User: The target is a bacterial polymerase nucleotidyl transferase domain-containing protein.

Target sequence: MSKKEIEKILRRNKAILKKYKVSKVGIFGSFATGKTKKKSDVDLLVEFEDVIDLFDFVHLTDEIQKVLKVKVDLSTPDAIKPYIKPMILREVEWIEGL

Starting nanobody, numbered sequentially along the chain: DVQLVESGGGLVQAGGSLRLSCAASGFIFSESYMYWGRQAPGKGREWVSGINWNGSKTAYASSVKGRFTISRDNAKNTLYLQMNNLKPEDTALYYCVKLMYSLDPNDPNYGTYIYWGQGTQVTVSS

Modelled complex:
Amino acid sequence: MSKKEIEKILRRNKAILKKYKVSKVGIFGSFATGKTKKKSDVDLLVEFEDVIDLFDFVHLTDEIQKVLKVKVDLSTPDAIKPYIKPMILREVEWIEGL
Amino acid sequence: DVQLVESGGGLVQAGGSLRLSCAASGFIFSESYMYWGRQAPGKGREWVSGINWNGSKTAYASSVKGRFTISRDNAKNTLYLQMNNLKPEDTALYYCVKLMYSLDPNDPNYGTYIYWGQGTQVTVSS
């Protein structure tokens, strides 16, 4: 599955992202750089408009996994350790229109 | 290294109040969302409350809404939970919680994981 295919599927499924008040979603890691890590998970970075509970964070991950039909590692900018955060934020490709 | 150290727990009668504190280090606290979780005896961990980086937005589990107040002091790298009108059902080990991400494949928590502090015990007697 390509980065552009992931983008298309997420755009078609905006309702999931709106349900959890996601303000931004981006692709990073092996699918953004073309390099495979430990496994072929899709690494997504999200920002929220509001504070959600961590069980809803897990549910969001599961719903995104259902539509992408691959394993998803969902994270947030504040979850990333300070020394690697600038590298990831430089690498992330934010999806327009959400 | 990330450290979350909770304090302020104790024994209290039903209807009473406690204020929990969490001293945070090893990350940029003022840029982080923070959470409280708890684990009652013989039960799984549950979410209690969350707060965004500057404190402008908060959320609560339905079981504590109206009784608990989450807050933060970014100058002191400290997270708080004010607990009022405590009930025996609130008896639990209370944890300061943060979402974490590790790129290190040798880290047993490789990828996204939830980091729980050491906890502070709250016991509410009837």

Advisor: All structures and outcomes here are predictions about the interface, and none has been checked by experiment.

User: What does Y35I/Y101V do to the starting binder?

Advisor: It scores far below the start, which remains the working design. The binder's Tyr35 in CDR1 rests against target Leu54, while Tyr101 in CDR3 lies among target Phe28, Ser75, Ala79 and Ile80. The variant has no reliable predicted placement. Smaller, branched side chains may leave these surfaces uncovered, but the step does not separate the two changes.

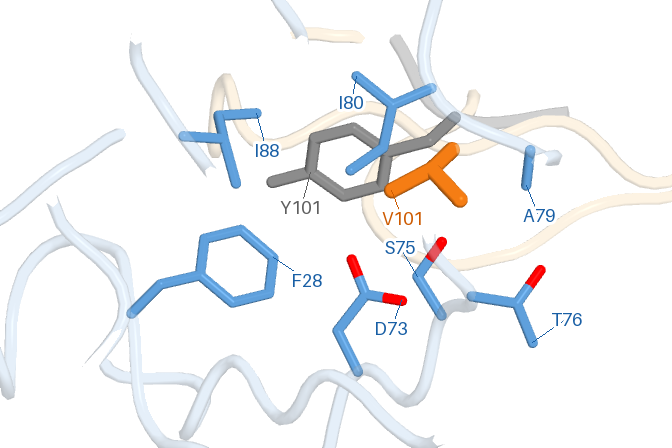
Y101V laid onto the earlier pose, with the old side chain in gray, the new one in orange and target residues, including Phe28, Ala79 and Ile80, in blue. Only one of the repeated predictions is pictured each time, with dashes for its possible hydrogen bonds; the text follows the consensus of the predictions, so the two can differ.

User: How about G50Y/Y110F?

Advisor: That pair scores below the working design and is dropped. Gly50 in CDR2 only grazes target Val51, as Tyr110 in CDR3 does target Lys38. Afterward the binder's position is uncertain. A ring may not fit where glycine sits, or the lost hydroxyl at 110 may matter.

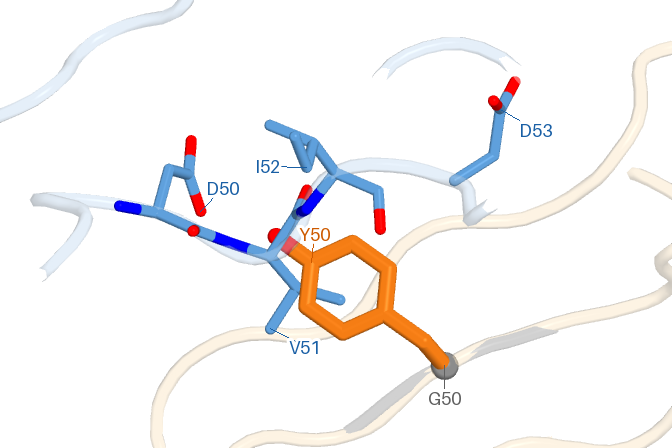
G50Y laid onto the earlier pose, near target Asp50, Val51, Ile52 and Asp53.

User: What happens with Y35E/L99I?

Advisor: The result scores far below the working design. The binder's Tyr35 covers target Leu54, and its Leu99 in CDR3 meets target Phe57 and Ala79. No dependable complex is predicted for the variant. A charge beside leucine is plausibly costly, and isoleucine's earlier branch could also disturb the packing.

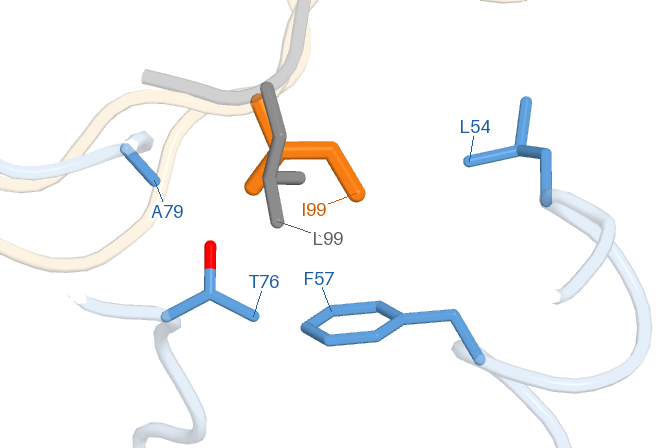
L99I with target Leu54, Phe57, Thr76 and Ala79.

User: And T112L alone?

Advisor: It scores far below the working design. Thr112 in CDR3 lies against target Phe57 and Leu74, and hydrogen bonds to Asp73 and the Leu74 backbone. With leucine, the binder cannot be placed with confidence. The likely reason is that a larger side chain without a hydroxyl cannot reproduce this polar fit.

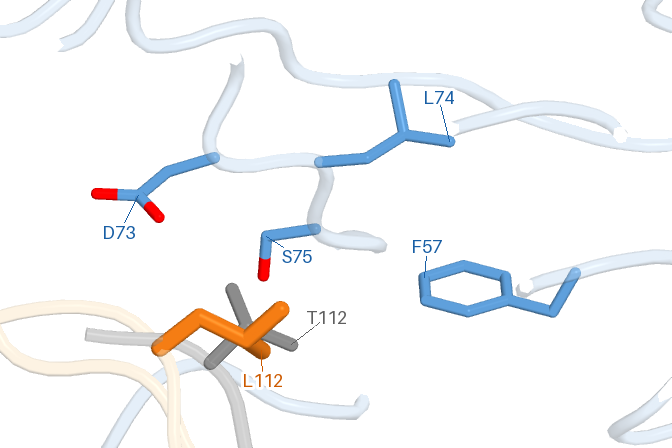
T112L with target Phe57, Asp73, Leu74 and Ser75.

User: What does N52K/Y113Q do?

Advisor: It scores about level with the working design and is not kept. Position 52 in CDR2 brushes target Val51 with either side chain, and position 113 in CDR3 has no lasting contact before or after. Elsewhere, binder Tyr101, Ser102 and Asp107 gain contacts with target Lys81, while binder Ile114 leaves target Leu54. Both changed positions seem peripheral.

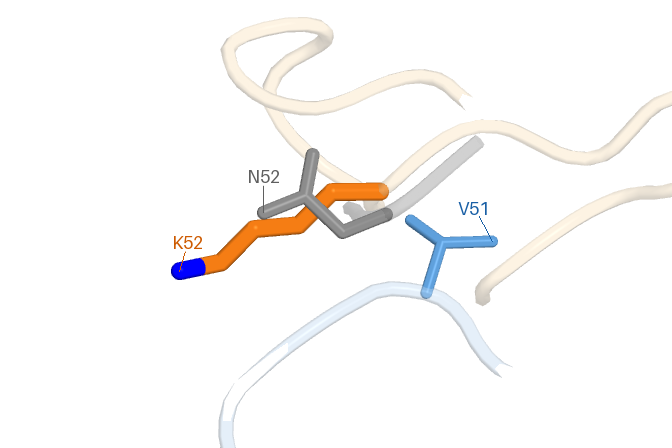
N52K beside target Val51.

User: How does T58A/Y101R fare?

Advisor: This one scores above the working design and takes its place. Binder Arg101 keeps tyrosine's packing against target Phe28, Ala79 and Ile80 and its backbone hydrogen bond with Ala79. It adds salt bridges to target Asp43 and Asp73 and a hydrogen bond to Ser75. Arginine's long stem and charged tip appear to suit a hydrophobic patch edged with acids.

Binder Thr112 also gains a hydrogen bond to target Ser75, and binder Trp116 meets target Phe55. Position 58 in CDR2 only skims target Val51 either way, though its share of the gain is not isolated.

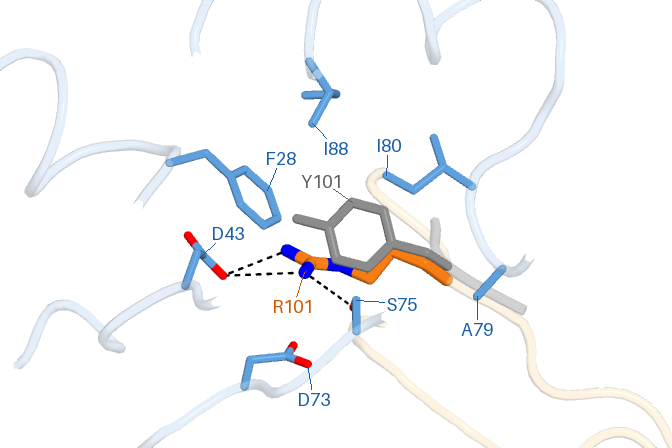
Y101R with target Phe28, Asp43, Asp73, Ser75, Ala79 and Ile80.

User: What about S102D on that design?

Advisor: It scores far below the working design, so serine stays. Ser102 in CDR3 has no stable target contact, whereas aspartate forms a salt bridge with target Lys81 and a hydrogen bond to Tyr83. Its loop neighbors gain contacts too, but binder Leu99, Arg101 and Thr112 lose packing against target Thr76, Ile80 and Phe57, respectively. The loop may shift unfavorably, although the contacts do not clearly explain so large a drop.

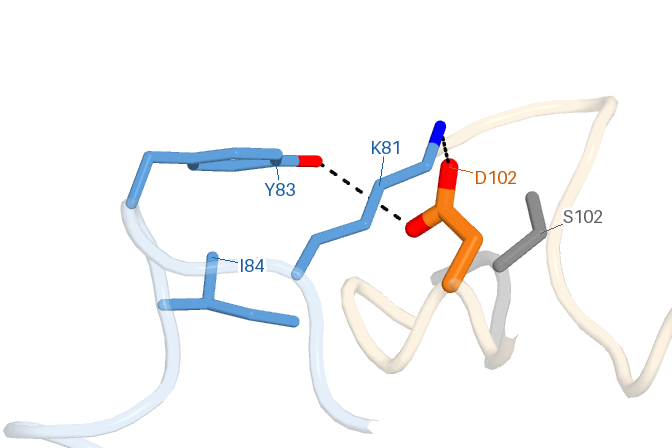
S102D with target Lys81, Tyr83 and Ile84.

User: What does Y35V do by itself?

Advisor: The variant scores far below the working design. Binder Tyr35 sits against target Leu54, and with valine there is no trustworthy pose. This single change shows that the position matters in the predictions, probably because a short side chain cannot fill the ring's space, even when it is hydrophobic.

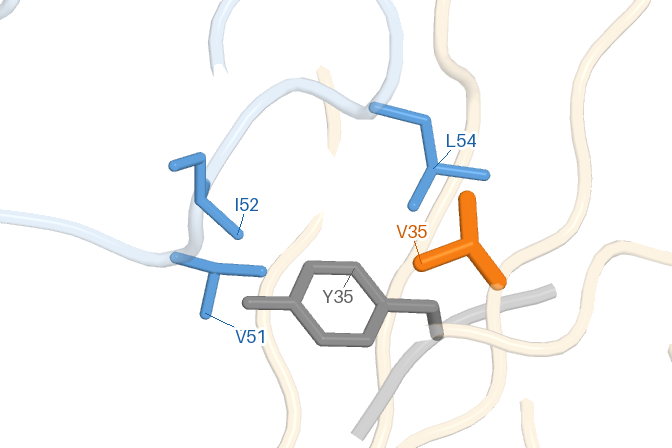
Y35V with target Val51, Ile52 and Leu54.

User: And Y35M/R101S?

Advisor: Together they score far below the working design. The step removes both the ring over target Leu54 and the arginine that reaches target Phe28, Asp43 and Asp73, and the predicted arrangement becomes uncertain. Flexible methionine may be a poor substitute for a flat ring, and serine lacks arginine's reach and charge.

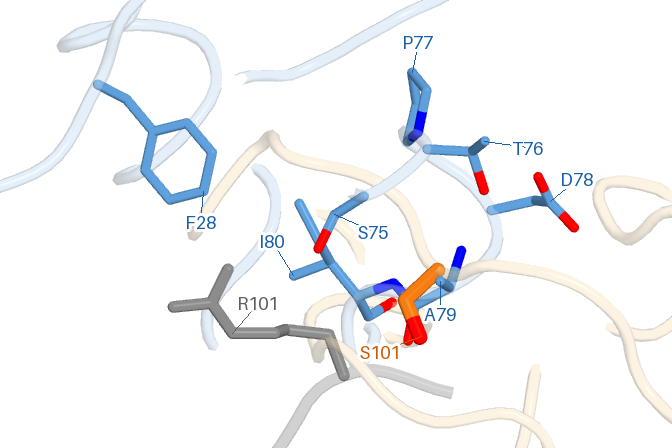
R101S laid onto the earlier pose, near target Phe28, Ser75, Ala79 and Ile80.

User: What comes of M100I/R101Y?

Advisor: It scores above the working design and is carried forward, along with Ala58. In CDR3, Met100 makes only glancing contact with target Ala79, while Ile100 rests on target Lys81. The restored Tyr101 gives up the salt bridges but now reaches target Ile84 and Ile88 as well as Phe28, Ser75, Ala79 and Ile80. Its backbone pairs with target Ala79 and Lys81, and binder Ser102 and Asp107 also engage that lysine.

Since the starting design has tyrosine here too, Ile100 may help seat the loop, though it is never tested alone.

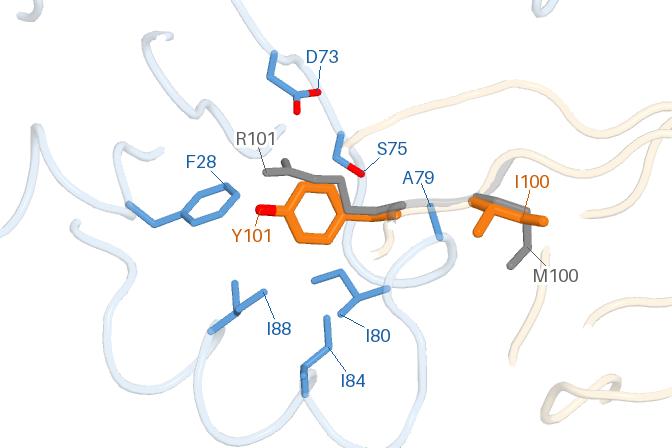
M100I/R101Y with target Phe28, Ala79, Ile80, Ile84 and Ile88.

User: How does G111L turn out?

Advisor: Leucine there scores far below the working design. Gly111 in CDR3 lightly touches target Asp73, and Leu111 finds no steady partner. Next door, binder Thr112 loses its backbone hydrogen bond to target Asp73 and its packing against Ser75. Glycine probably permits a backbone shape that positions the threonine.

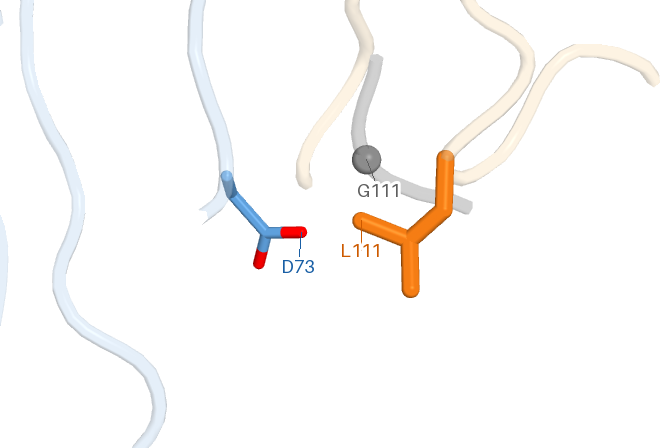
G111L beside target Asp73.

User: What about S32R/Y101F?

Advisor: This step scores far below the working design. Ser32 in CDR1 just reaches target Asp78, and binder Tyr101 fills the patch around target Phe28 and Ile80. The variant yields no convincing pose. Arginine may crowd CDR1, or tyrosine's hydroxyl may matter, but the contacts cannot tell us which.

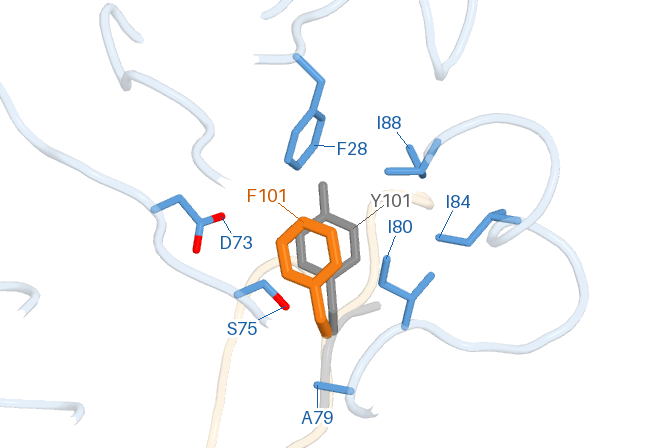
Y101F with target Phe28, Asp73, Ser75, Ile80, Ile84 and Ile88.

User: What does S102D do in the current background?

Advisor: Here it scores above the working design and is kept. Binder Ser102 already leans on target Lys81, and Asp102 retains that contact while adding a salt bridge to it and a hydrogen bond to target Tyr83. Binder Asp107 gives up its own bridge to that lysine, and binder Tyr110 gains packing against target Lys37 and a hydrogen bond to its backbone.

Aspartate makes the same direct contacts beside Met100 and Arg101, where it scores far below serine. Its value therefore seems to depend on how its neighbors hold the loop.

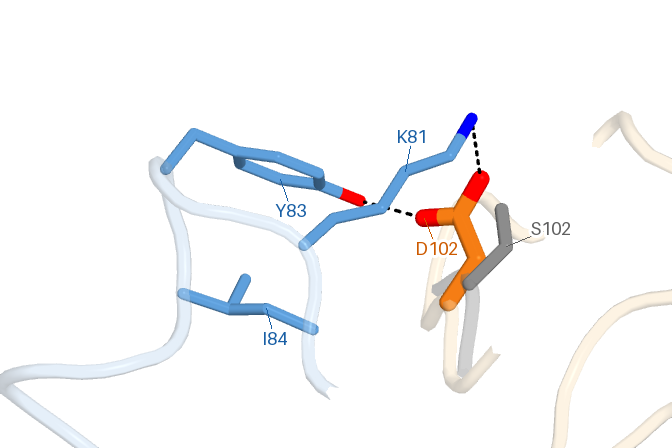
S102D with target Lys81, Tyr83 and Ile84.

User: And D102W/L103W?

Advisor: The two tryptophans score far below the working design. Binder Trp102 still touches target Lys81 but loses the salt bridge and the hydrogen bond to Tyr83. Binder Leu103 lies against target Phe31 and Ile84, whereas Trp103 meets Thr33 and Ile84 and bonds through its backbone to Tyr83.

Elsewhere, binder Lys98 gains a salt bridge to target Asp78, but binder Asp104 and Tyr110 lose hydrogen bonds. The extra bulk apparently does not repay the polar contacts it displaces.

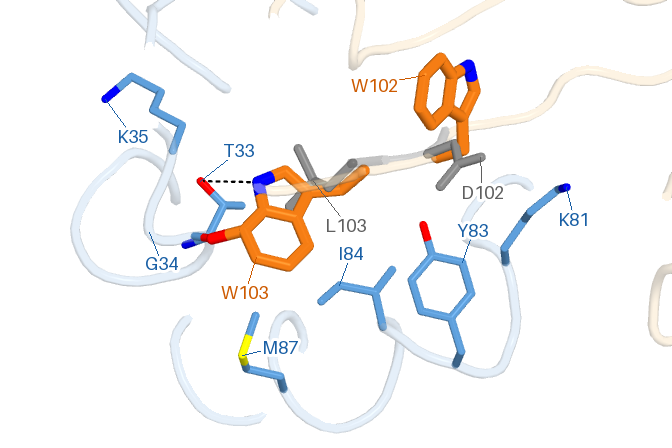
D102W/L103W with target Thr33, Lys81, Tyr83 and Ile84.

User: How does E31Y/T112I compare?

Advisor: It scores far below the working design. Glu31 in CDR1 forms a salt bridge with target Lys85, and binder Thr112 hydrogen bonds to target Asp73, Ser75 and the Leu74 backbone. The variant's placement is too uncertain to describe. Isoleucine keeps threonine's branching without its hydroxyl, and tyrosine lacks glutamate's charge, so either loss could contribute.

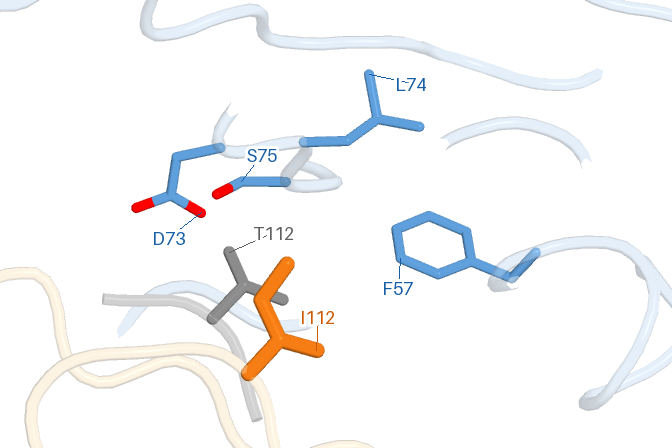
T112I with target Phe57, Asp73, Leu74 and Ser75.

User: What happens with V97M/T112R?

Advisor: The pair scores far below the working design. At the base of CDR3, Met97 packs against target Leu54, which Val97 hardly reaches in this background. Binder Arg112 extends to target Phe57 and Thr61 and keeps the hydrogen bonds involving backbone, but loses threonine's side-chain bonds to target Asp73 and Ser75.

Binder Tyr101 gains a hydrogen bond to target Asp43, while Leu103 leaves target Phe31 and Tyr110 loses its bond to target Lys37. Given T112L, losing threonine is the likelier cause, though Met97 is not ruled out.

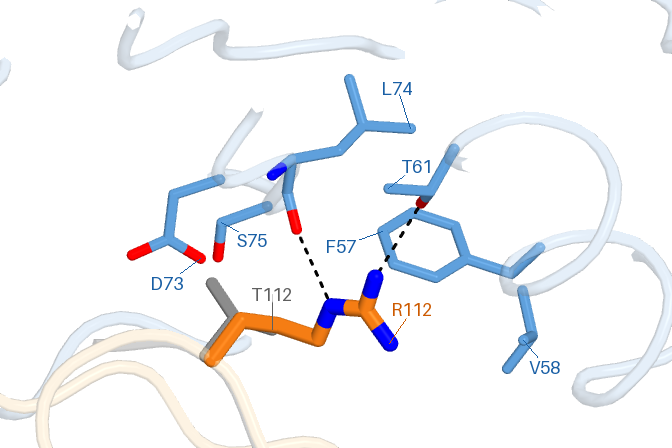
T112R with target Phe57, Thr61, Asp73, Leu74 and Ser75.

User: Which design is best overall?

Advisor: The one carrying T58A/M100I/S102D, which scores far above the start and has a confidently predicted interface.

Final sequence: DVQLVESGGGLVQAGGSLRLSCAASGFIFSESYMYWGRQAPGKGREWVSGINWNGSKAAYASSVKGRFTISRDNAKNTLYLQMNNLKPEDTALYYCVKLIYDLDPNDPNYGTYIYWGQGTQVTVSS

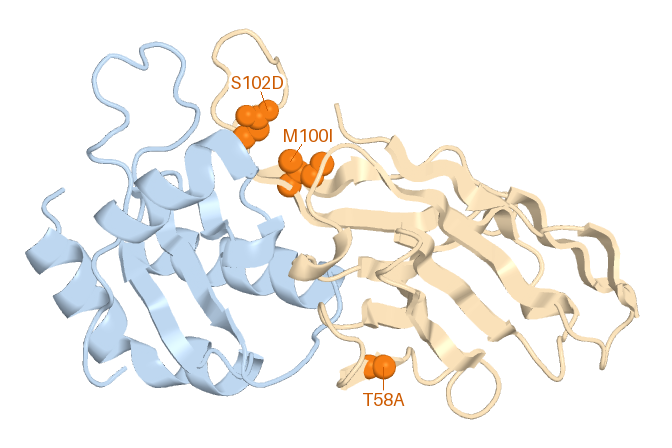
The whole final complex, with the target in pale blue, the binder in pale orange and the side chains that differ from the start as orange spheres.

User: What does this target want from a binder?

Advisor: The predictions favor an interface carried mainly by CDR3. Binder Tyr101 covers target Phe28, Ile80, Ile84 and Ile88 while its backbone pairs with Ala79 and Lys81. Arginine is also workable there, but Asp102, facing target Lys81 and Tyr83, helps only in the background with Ile100 and Tyr101. Position 112 favors small, hydroxyl-bearing threonine against target Asp73, Leu74 and Ser75, with glycine before it.

Outside that loop, the predictions favor aromatic Tyr35 over target Leu54. The best design also retains Leu99 against target Phe57 and Glu31 opposite target Lys85, though neither is changed alone.

They argue against shrinking binder position 35, putting bulk at 111 or replacing Thr112 with a hydrophobic or long side chain. Paired changes also cast doubt on small residues at 101 and tryptophans at 102 and 103. A new salt bridge is best judged together with what the rest of the loop gains or loses.